The target is the phage head-tail connector protein from Campylobacter ureolyticus.

Target sequence: MKLTKTPLKNDKLISVDEFKLWARIDNDEEDELLDELLESAINFFELKTNRVLKRAKFKAVLENEKVFFGECDEIKILSGDIEIKTEYGATCFSRSGEVSFVCGYEKVPLMIKLWIKNFALNLYENRVNDYKNDTVISYFRIKEF

The starting design is a helical minibinder of 81 residues: SFLLAMVARAKDPIEVIKAFFEVFQILYQMVKNGASLQDVLDTFKETKDEASEMVKDHPQAAEDIQELYEMSVKPLRHVAQ

Predicted complex (target, then binder):
Amino acid sequence: MKLTKTPLKNDKLISVDEFKLWARIDNDEEDELLDELLESAINFFELKTNRVLKRAKFKAVLENEKVFFGECDEIKILSGDIEIKTEYGATCFSRSGEVSFVCGYEKVPLMIKLWIKNFALNLYENRVNDYKNDTVISYFRIKEF
Amino acid sequence: SFLLAMVARAKDPIEVIKAFFEVFQILYQMVKNGASLQDVLDTFKETKDEASEMVKDHPQAAEDIQELYEMSVKPLRHVAQ
């Protein structure tokens, strides 16, 4: 699959100031590090759940394959015989062709934002993240069908 | 109960939200490990009511507690099958 992504929003999901309040950090000495930890937590969540958090426009080129995304809108089949199926809050694109769509949250659920802050805080404190039994990851993980 | 005490000892609205989120995660694991869904939901409602009372004078925190409660009921029911 060839995939292009064009962000529709440039706002940070969680500001460093919001994170510092959560983590009880009272200075500005590490802001760049803290921002990197937040981005790492976001990337990890997206990787493990296969969900897109920040709303973006996508163009995908499929070659006889099956791919899954979260809830999508503005879906346009540009070429080929792309098949579209939706179940359990997920969208499956299959077969061959080119499709454009929008995916990601207009407002990221609070539960996900709290998870991101806790994961980033664990990274900051050098604590182990036990993501294998993680409640939020398990709930939001896209189930393939 | 221990879970209610976790919320009740919080010193400010952010700590209330942290504690309530931790309660959800504990209750989720309890249902996953065979605890009664109804007992867990009853406990969750009690801790939500305590958390809401503690942050009643902080409108944003009150909204956050309500939102977290409403979205957490679905995962609890789901993991119970």

The site on the target comprises helical residues L21, W22, L110, M111, L114, N118, T135, V136, Y139 and F140, with R24, K107, P109 and N133 in loops. The binder faces it mainly with helices 2 and 4. All structures and outcomes here come from computation, not from an assay. Each candidate carries substitutions in the binder and is compared with the parent, the best design so far.

Problem: F21Y+F24W alters helix 2, where F21 lies against target M111, L114, W115 and V136, and F24 against target M111 and T135. Is predicted binding better or worse?

Solution: Worse, so the parent stays. Y21 keeps only target L114, W24 adds target V136, and binder M71 loses target M111. The larger rings may fit this nonpolar patch poorly, though their effects cannot be separated.

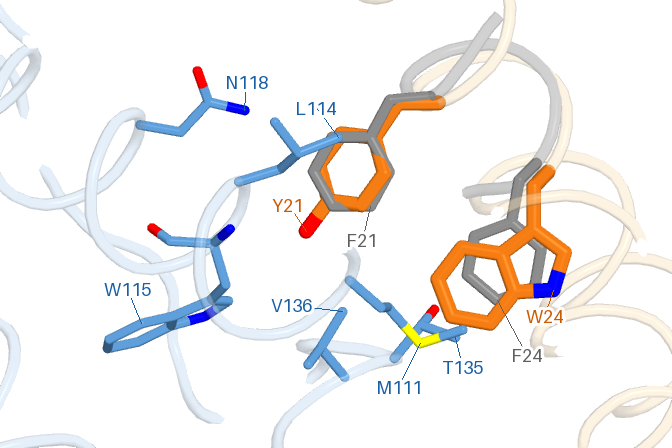
F21Y+F24W near target M111, L114 and V136, with old side chains gray, new ones orange and target residues blue. Only one of the repeated predictions is pictured each time, with dashes for its possible hydrogen bonds; the text goes by what most predictions agree on, which may be fewer bonds.

Problem: In I17R+F24L, the original I17 touches target W22 and L114, and F24 touches target M111 and T135. Is this candidate a stronger binder?

Solution: No, it is predicted to be far weaker and cannot be placed reliably on the target. Putting a charged arginine against nonpolar side chains is a plausible cause.

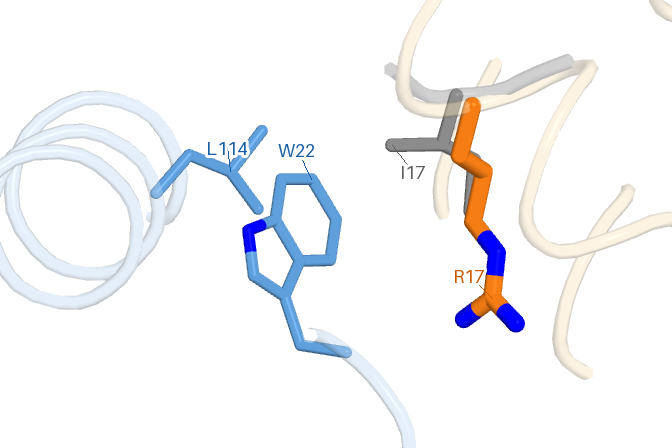
I17R beside target W22 and L114.

Problem: Suppose P75I replaces the helix 4 proline that rests on target Y139. Would that be an upgrade?

Solution: Yes, a predicted upgrade, and it becomes the parent. I75 reaches target M111 as well as Y139, and binder H78 now meets that tyrosine too. Isoleucine probably offers more nonpolar surface while restoring the backbone hydrogen bond that proline denies a helix.

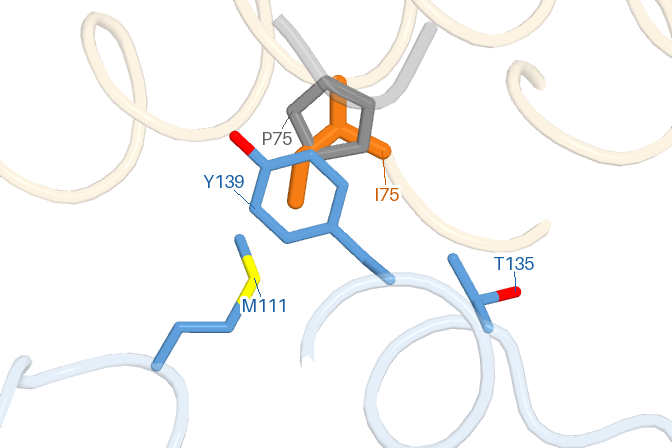
P75I with target M111, T135 and Y139.

Problem: F21H changes a ring that now contacts target M111, L114 and V136. Is the candidate stronger or weaker than the parent?

Solution: Neither; it is computed to be about on par and is not kept. H21 touches only target L114, which suggests that the broader reach of phenylalanine is dispensable.

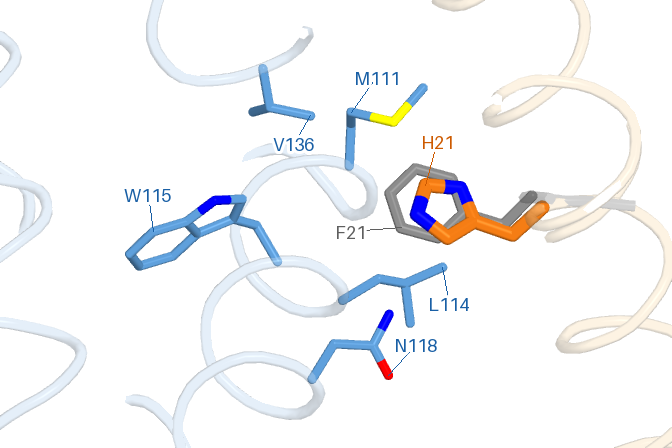
F21H among target M111, L114, N118 and V136.

Problem: Consider F21L+Y28L+L68M+M71F. Binder F21, L68 and M71 surround target M111, while Y28 leans on target T135. Might it bind more poorly?

Solution: Yes, much poorer binding is expected. L21 gains target W22 and F71 gains target Y139, but binder positions 68 and 75 both lose target M111. Reshaping so much of the nonpolar face may spoil its fit, even as new contacts form.

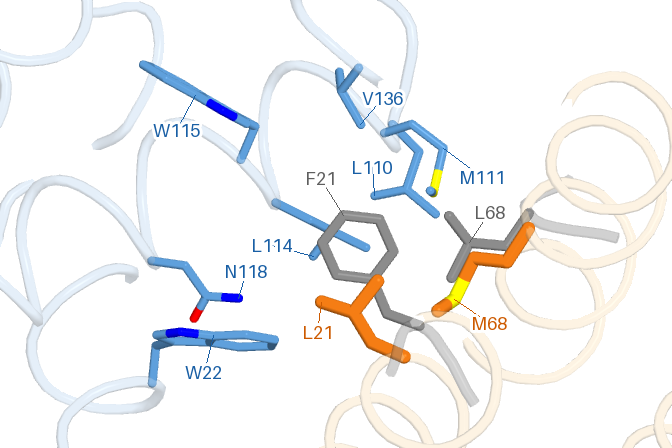
F21L+L68M near target W22, L110, M111 and L114.

Problem: K18W+D64Y replaces K18, which lies against target W22 and hydrogen-bonds to its backbone, and D64, which touches target L110. True or false: it outperforms the parent.

Solution: False; it is predicted to underperform badly, with no dependable binding arrangement. A rigid tryptophan may be unable to reproduce the lysine's hydrogen bond, and the added tyrosine could also contribute.

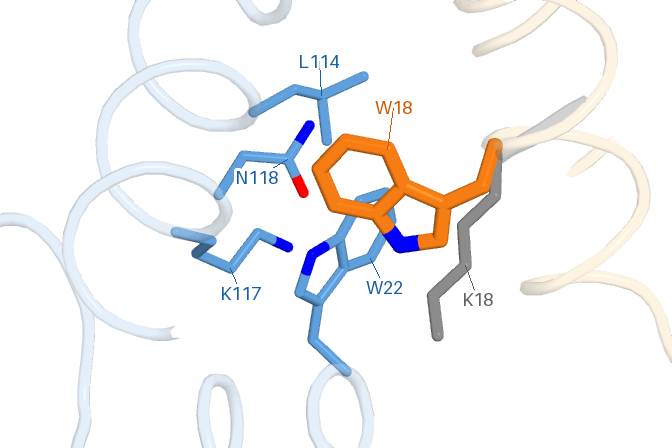
K18W laid onto the parent's pose, near target W22, L114, K117 and N118.

Problem: Q38E changes a helix 3 residue with no lasting contact to the target. Does binding get better or worse?

Solution: Neither; predicted binding is about the same, and the parent stays. E38 also makes no lasting contact, probably leaving its charge too distant to matter.

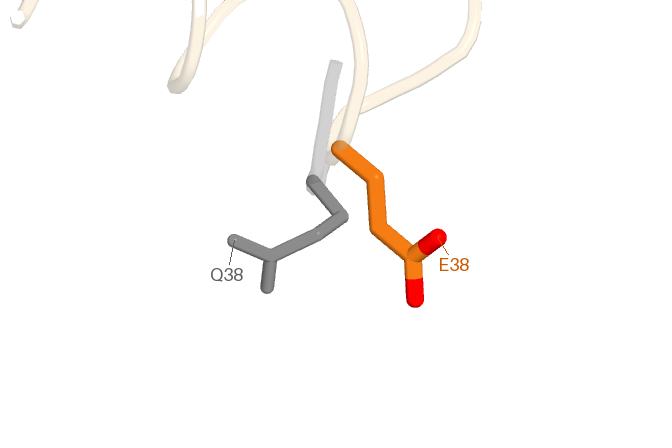
Q38E, with no target residue close enough to draw.

Problem: K18Q+F21H alters the lysine bonded to target W22 and the ring against target M111, L114 and V136. Is it a stronger binder?

Solution: No, it is modelled as far weaker. Q18 retains the hydrogen bond, H21 keeps only target L114, and binder I75 loses target M111. Since F21H alone is neutral, K18Q or the pairing seems responsible, although the contacts hardly explain so large a drop.

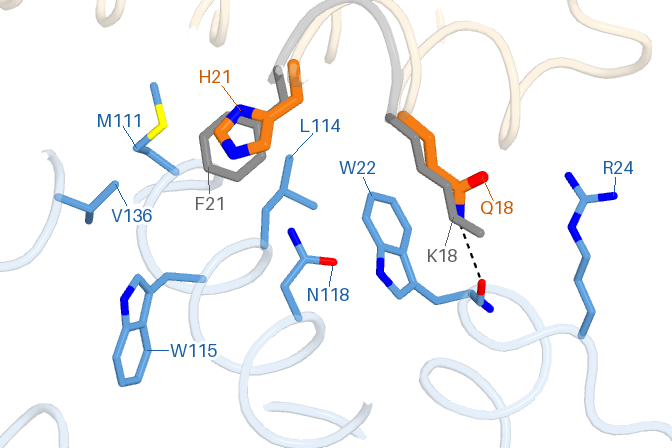
K18Q+F21H with target W22, R24, M111 and L114.

Problem: Suppose S72A replaces a helix 4 serine that only grazes target M111. Would that be an upgrade?

Solution: No, a predicted downgrade. A72 brushes the same methionine, so the contacts leave this loss unexplained.

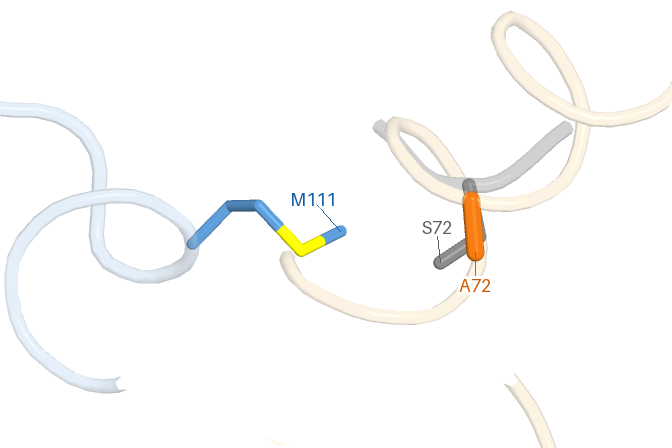
S72A next to target M111.

Problem: F21H+H78N changes the ring on target M111, L114 and V136, together with the histidine on target Y139. Is it stronger or weaker than the parent?

Solution: Stronger in the prediction, and both substitutions join P75I in the parent. H21 touches target L114, and N78 stays on target Y139. F21H alone is neutral, which points to H78N or the combination, though no new contact accounts for the gain.

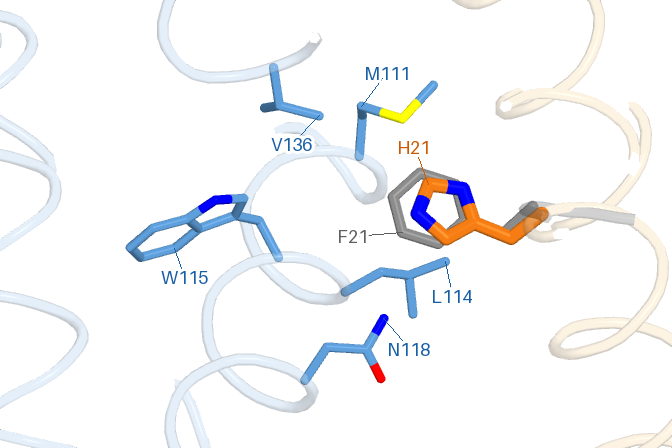
F21H facing target M111, L114, W115 and N118.

Problem: Take E15K+E67L+K74R+I75F. E15 forms a salt bridge with target R24, while E67 forms one with target K107 and hydrogen-bonds to the backbone of target L110. K74 skims target Y139, and I75 touches it and target M111. Might binding be poorer?

Solution: Yes, far poorer binding is expected, and the binder's placement becomes uncertain. Removing both acids probably costs the salt bridges, and K15 could repel target R24.

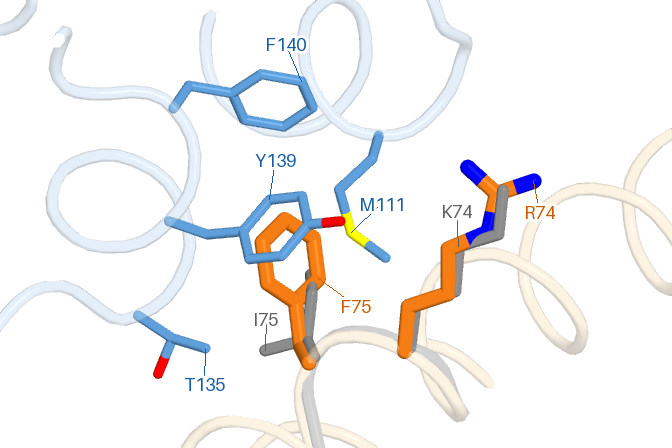
K74R+I75F laid onto the parent's pose, near target M111, Y139 and F140.

Problem: In L68M+S72Y+I75L+N78H, the original L68 contacts target L110, M111 and L114. S72 grazes that methionine, I75 touches it, and I75 and N78 meet target Y139. True or false: this candidate outperforms the parent.

Solution: False; it is computed to fall far short, without a trustworthy pose. A bulky tyrosine in place of serine may crowd the interface, but no substitution is isolated here.

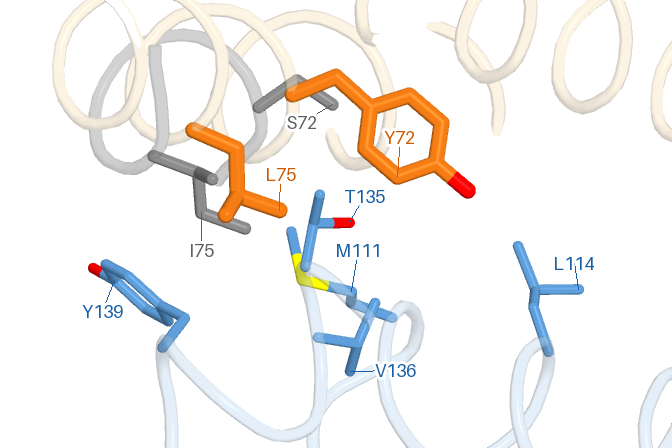
S72Y+I75L with target M111, L114 and Y139.

Problem: Y28F+K32Y+E67I+K74L replaces Y28 on target T135, E67 bonded to target K107 and L110, and two lysines that brush target N133 and Y139. Is binding better or worse?

Solution: Much worse; predicted binding drops sharply. I67 still touches target L110 but makes neither polar bond, while H21 loses target L114 and I75 loses target M111. F28 keeps its contact, and the missing glutamate is the likeliest cause.

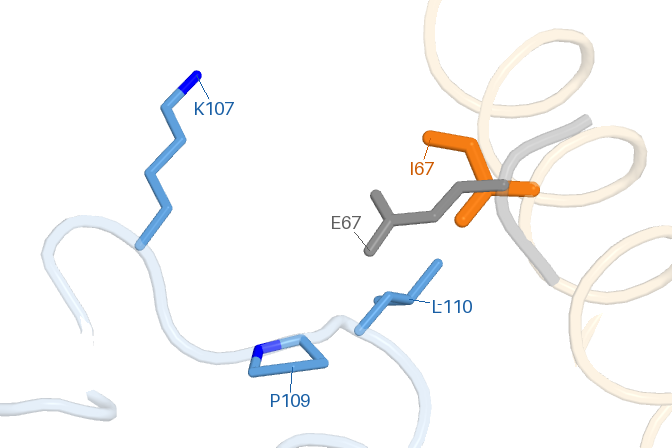
E67I beside target K107, P109 and L110.

Problem: K18Q+A61S changes the lysine on target W22 and a helix 4 alanine outside the interface. Is it a stronger binder?

Solution: No, it is predicted to be weaker. Q18 preserves the contacts with target W22, and S61 gains none, so the cause is unclear. Still, both candidates carrying K18Q lose, even though it removes a positive charge near target R24.

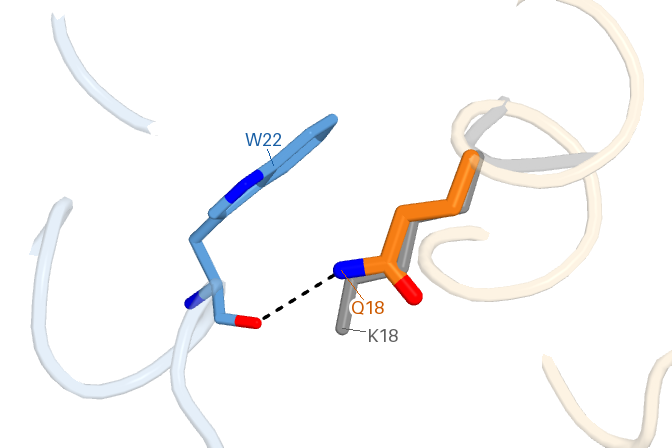
K18Q against target W22.

Problem: Suppose Q29E+T47I goes in, where Q29 lightly touches target T135 and T47, on helix 3, has no regular target partner. Would that be an upgrade?

Solution: No, the prediction is more of a wash, and the parent stays. E29 just reaches target N133 and I47 gains no partner, so both positions appear peripheral.

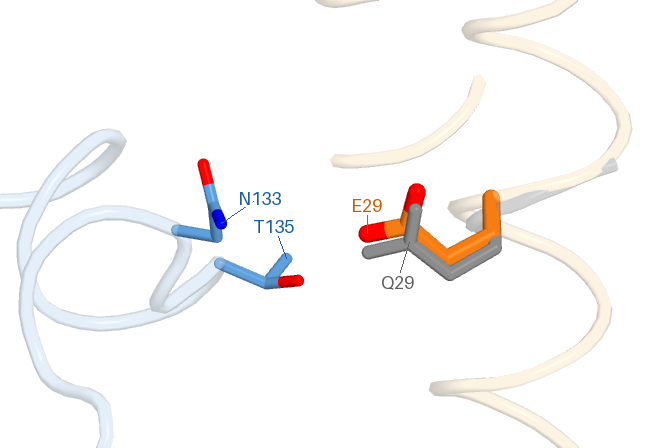
Q29E near target N133 and T135.

Problem: D12E+E15D+Y28A+E67K alters both acids paired with target R24, the ring on target T135 and the acid paired with target K107. Is it stronger or weaker?

Solution: Far weaker, as modelled. D15 keeps its salt bridge, but E12 does not, A28 scarcely reaches target T135, and K67 sits near the positive target K107. Repulsion and lost contacts probably outweigh gains elsewhere, such as binder K74 on target Y139.

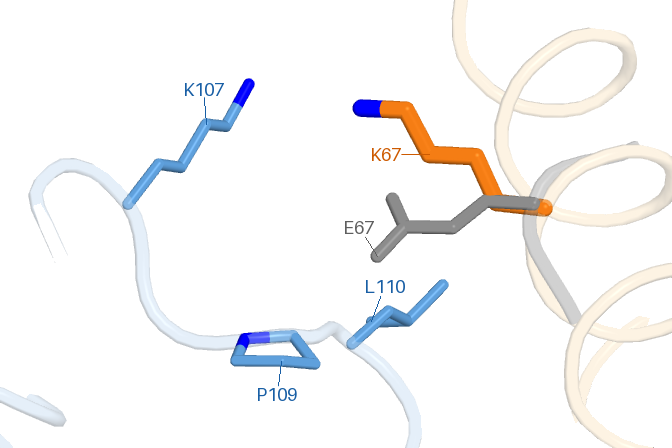
E67K with target K107, P109 and L110.

Problem: Consider D12N+K32A+L68E+I75L. D12 pairs with target R24, K32 brushes target N133, L68 sits on target L110, M111 and L114, and I75 meets target M111 and Y139. Might it bind more poorly?

Solution: Yes, much poorer binding is expected. N12 loses the salt bridge and E68 only skims the nonpolar patch, although L75 adds target T135. Burying a charge is costly, so L68E probably contributes alongside the lost bridge.

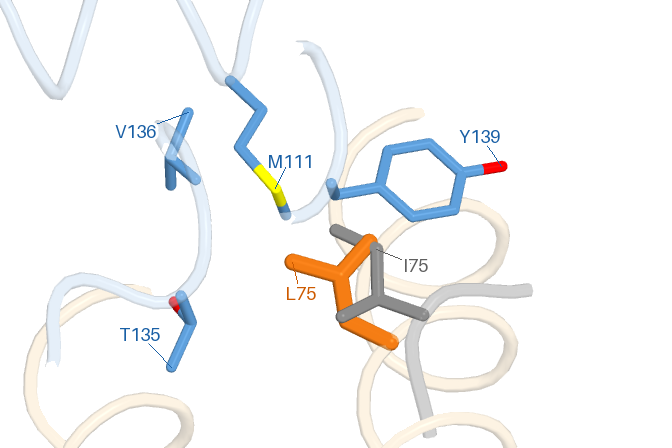
I75L among target M111, T135, V136 and Y139.

Problem: K32S+E67G+S72A+I75K changes light contacts with target N133 and M111, the glutamate bonded to target K107 and L110, and the isoleucine on target M111 and Y139. True or false: it outperforms the parent.

Solution: False; it is predicted to do far worse, and no reliable complex emerges. Glycine removes the acid and may loosen helix 4, while K75 would bring charge to a nonpolar surface.

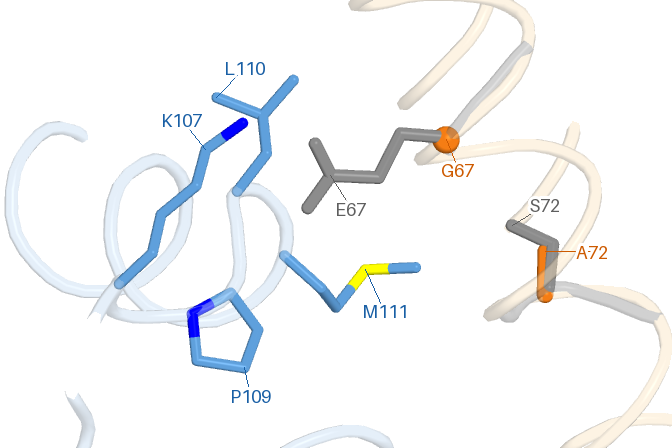
E67G+S72A laid onto the parent's pose, near target K107, L110 and M111.

Problem: F24Q+Y28F+Q29E+M30Q alters helix 2. F24 contacts target M111 and T135, Y28 rests on that threonine, Q29 grazes it, and M30 has no lasting partner. Is binding better or worse?

Solution: Better; predicted binding improves, and this becomes the parent. Q24 keeps target M111 and F28 keeps target T135. Binder I14 loses target W22, but H21 now hydrogen-bonds to target N118, and K32 to the backbone of target N133. The helix may settle in a way that permits these bonds, though no single substitution can take the credit.

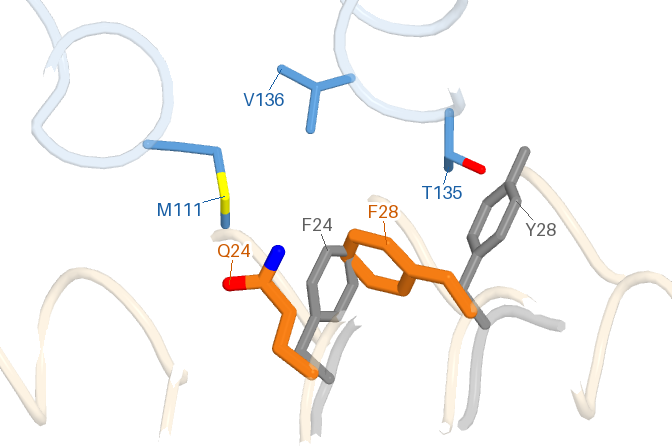
F24Q+Y28F with target M111, T135 and V136.

The best design overall carries F21H+F24Q+Y28F+Q29E+M30Q+P75I+H78N. It is predicted to bind far better than the start, with a confidently modelled interface.

Final sequence: SFLLAMVARAKDPIEVIKAFHEVQQILFEQVKNGASLQDVLDTFKETKDEASEMVKDHPQAAEDIQELYEMSVKILRNVAQ

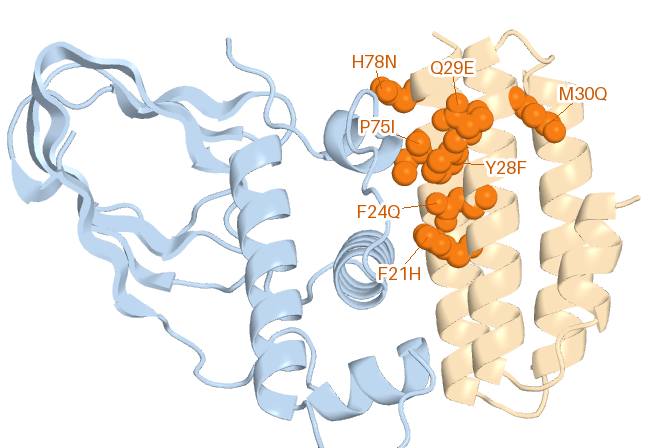
The final complex, with the target pale blue, the binder pale orange and side chains that differ from the start as orange spheres.

The predictions favor a nonpolar center flanked by acids. Binder L68, M71 and I75 cover target L110, M111, L114, Y139 and F140, and binder I17 rests on target W22. Isoleucine in place of proline at 75 is the one gain shown by a single substitution. Binder D12 and E15 pair with target R24, while E67 bonds to the backbone of target L110, near target K107. Every candidate that changes these acids fares far worse, though always with other substitutions present.

The predictions also favor keeping binder K18 against target W22 and serine at 72. Polar side chains suit some places: binder H21 by target N118, Q24 by target M111 and N78 by target Y139 all arrive in successful combinations, as does F28 on target T135. They argue against charge at binder positions 17, 68 and 75, positive residues at 15 and 67, and added bulk at 18, 21, 24 and 72, with the caution that these warnings rest on candidates carrying several substitutions at once.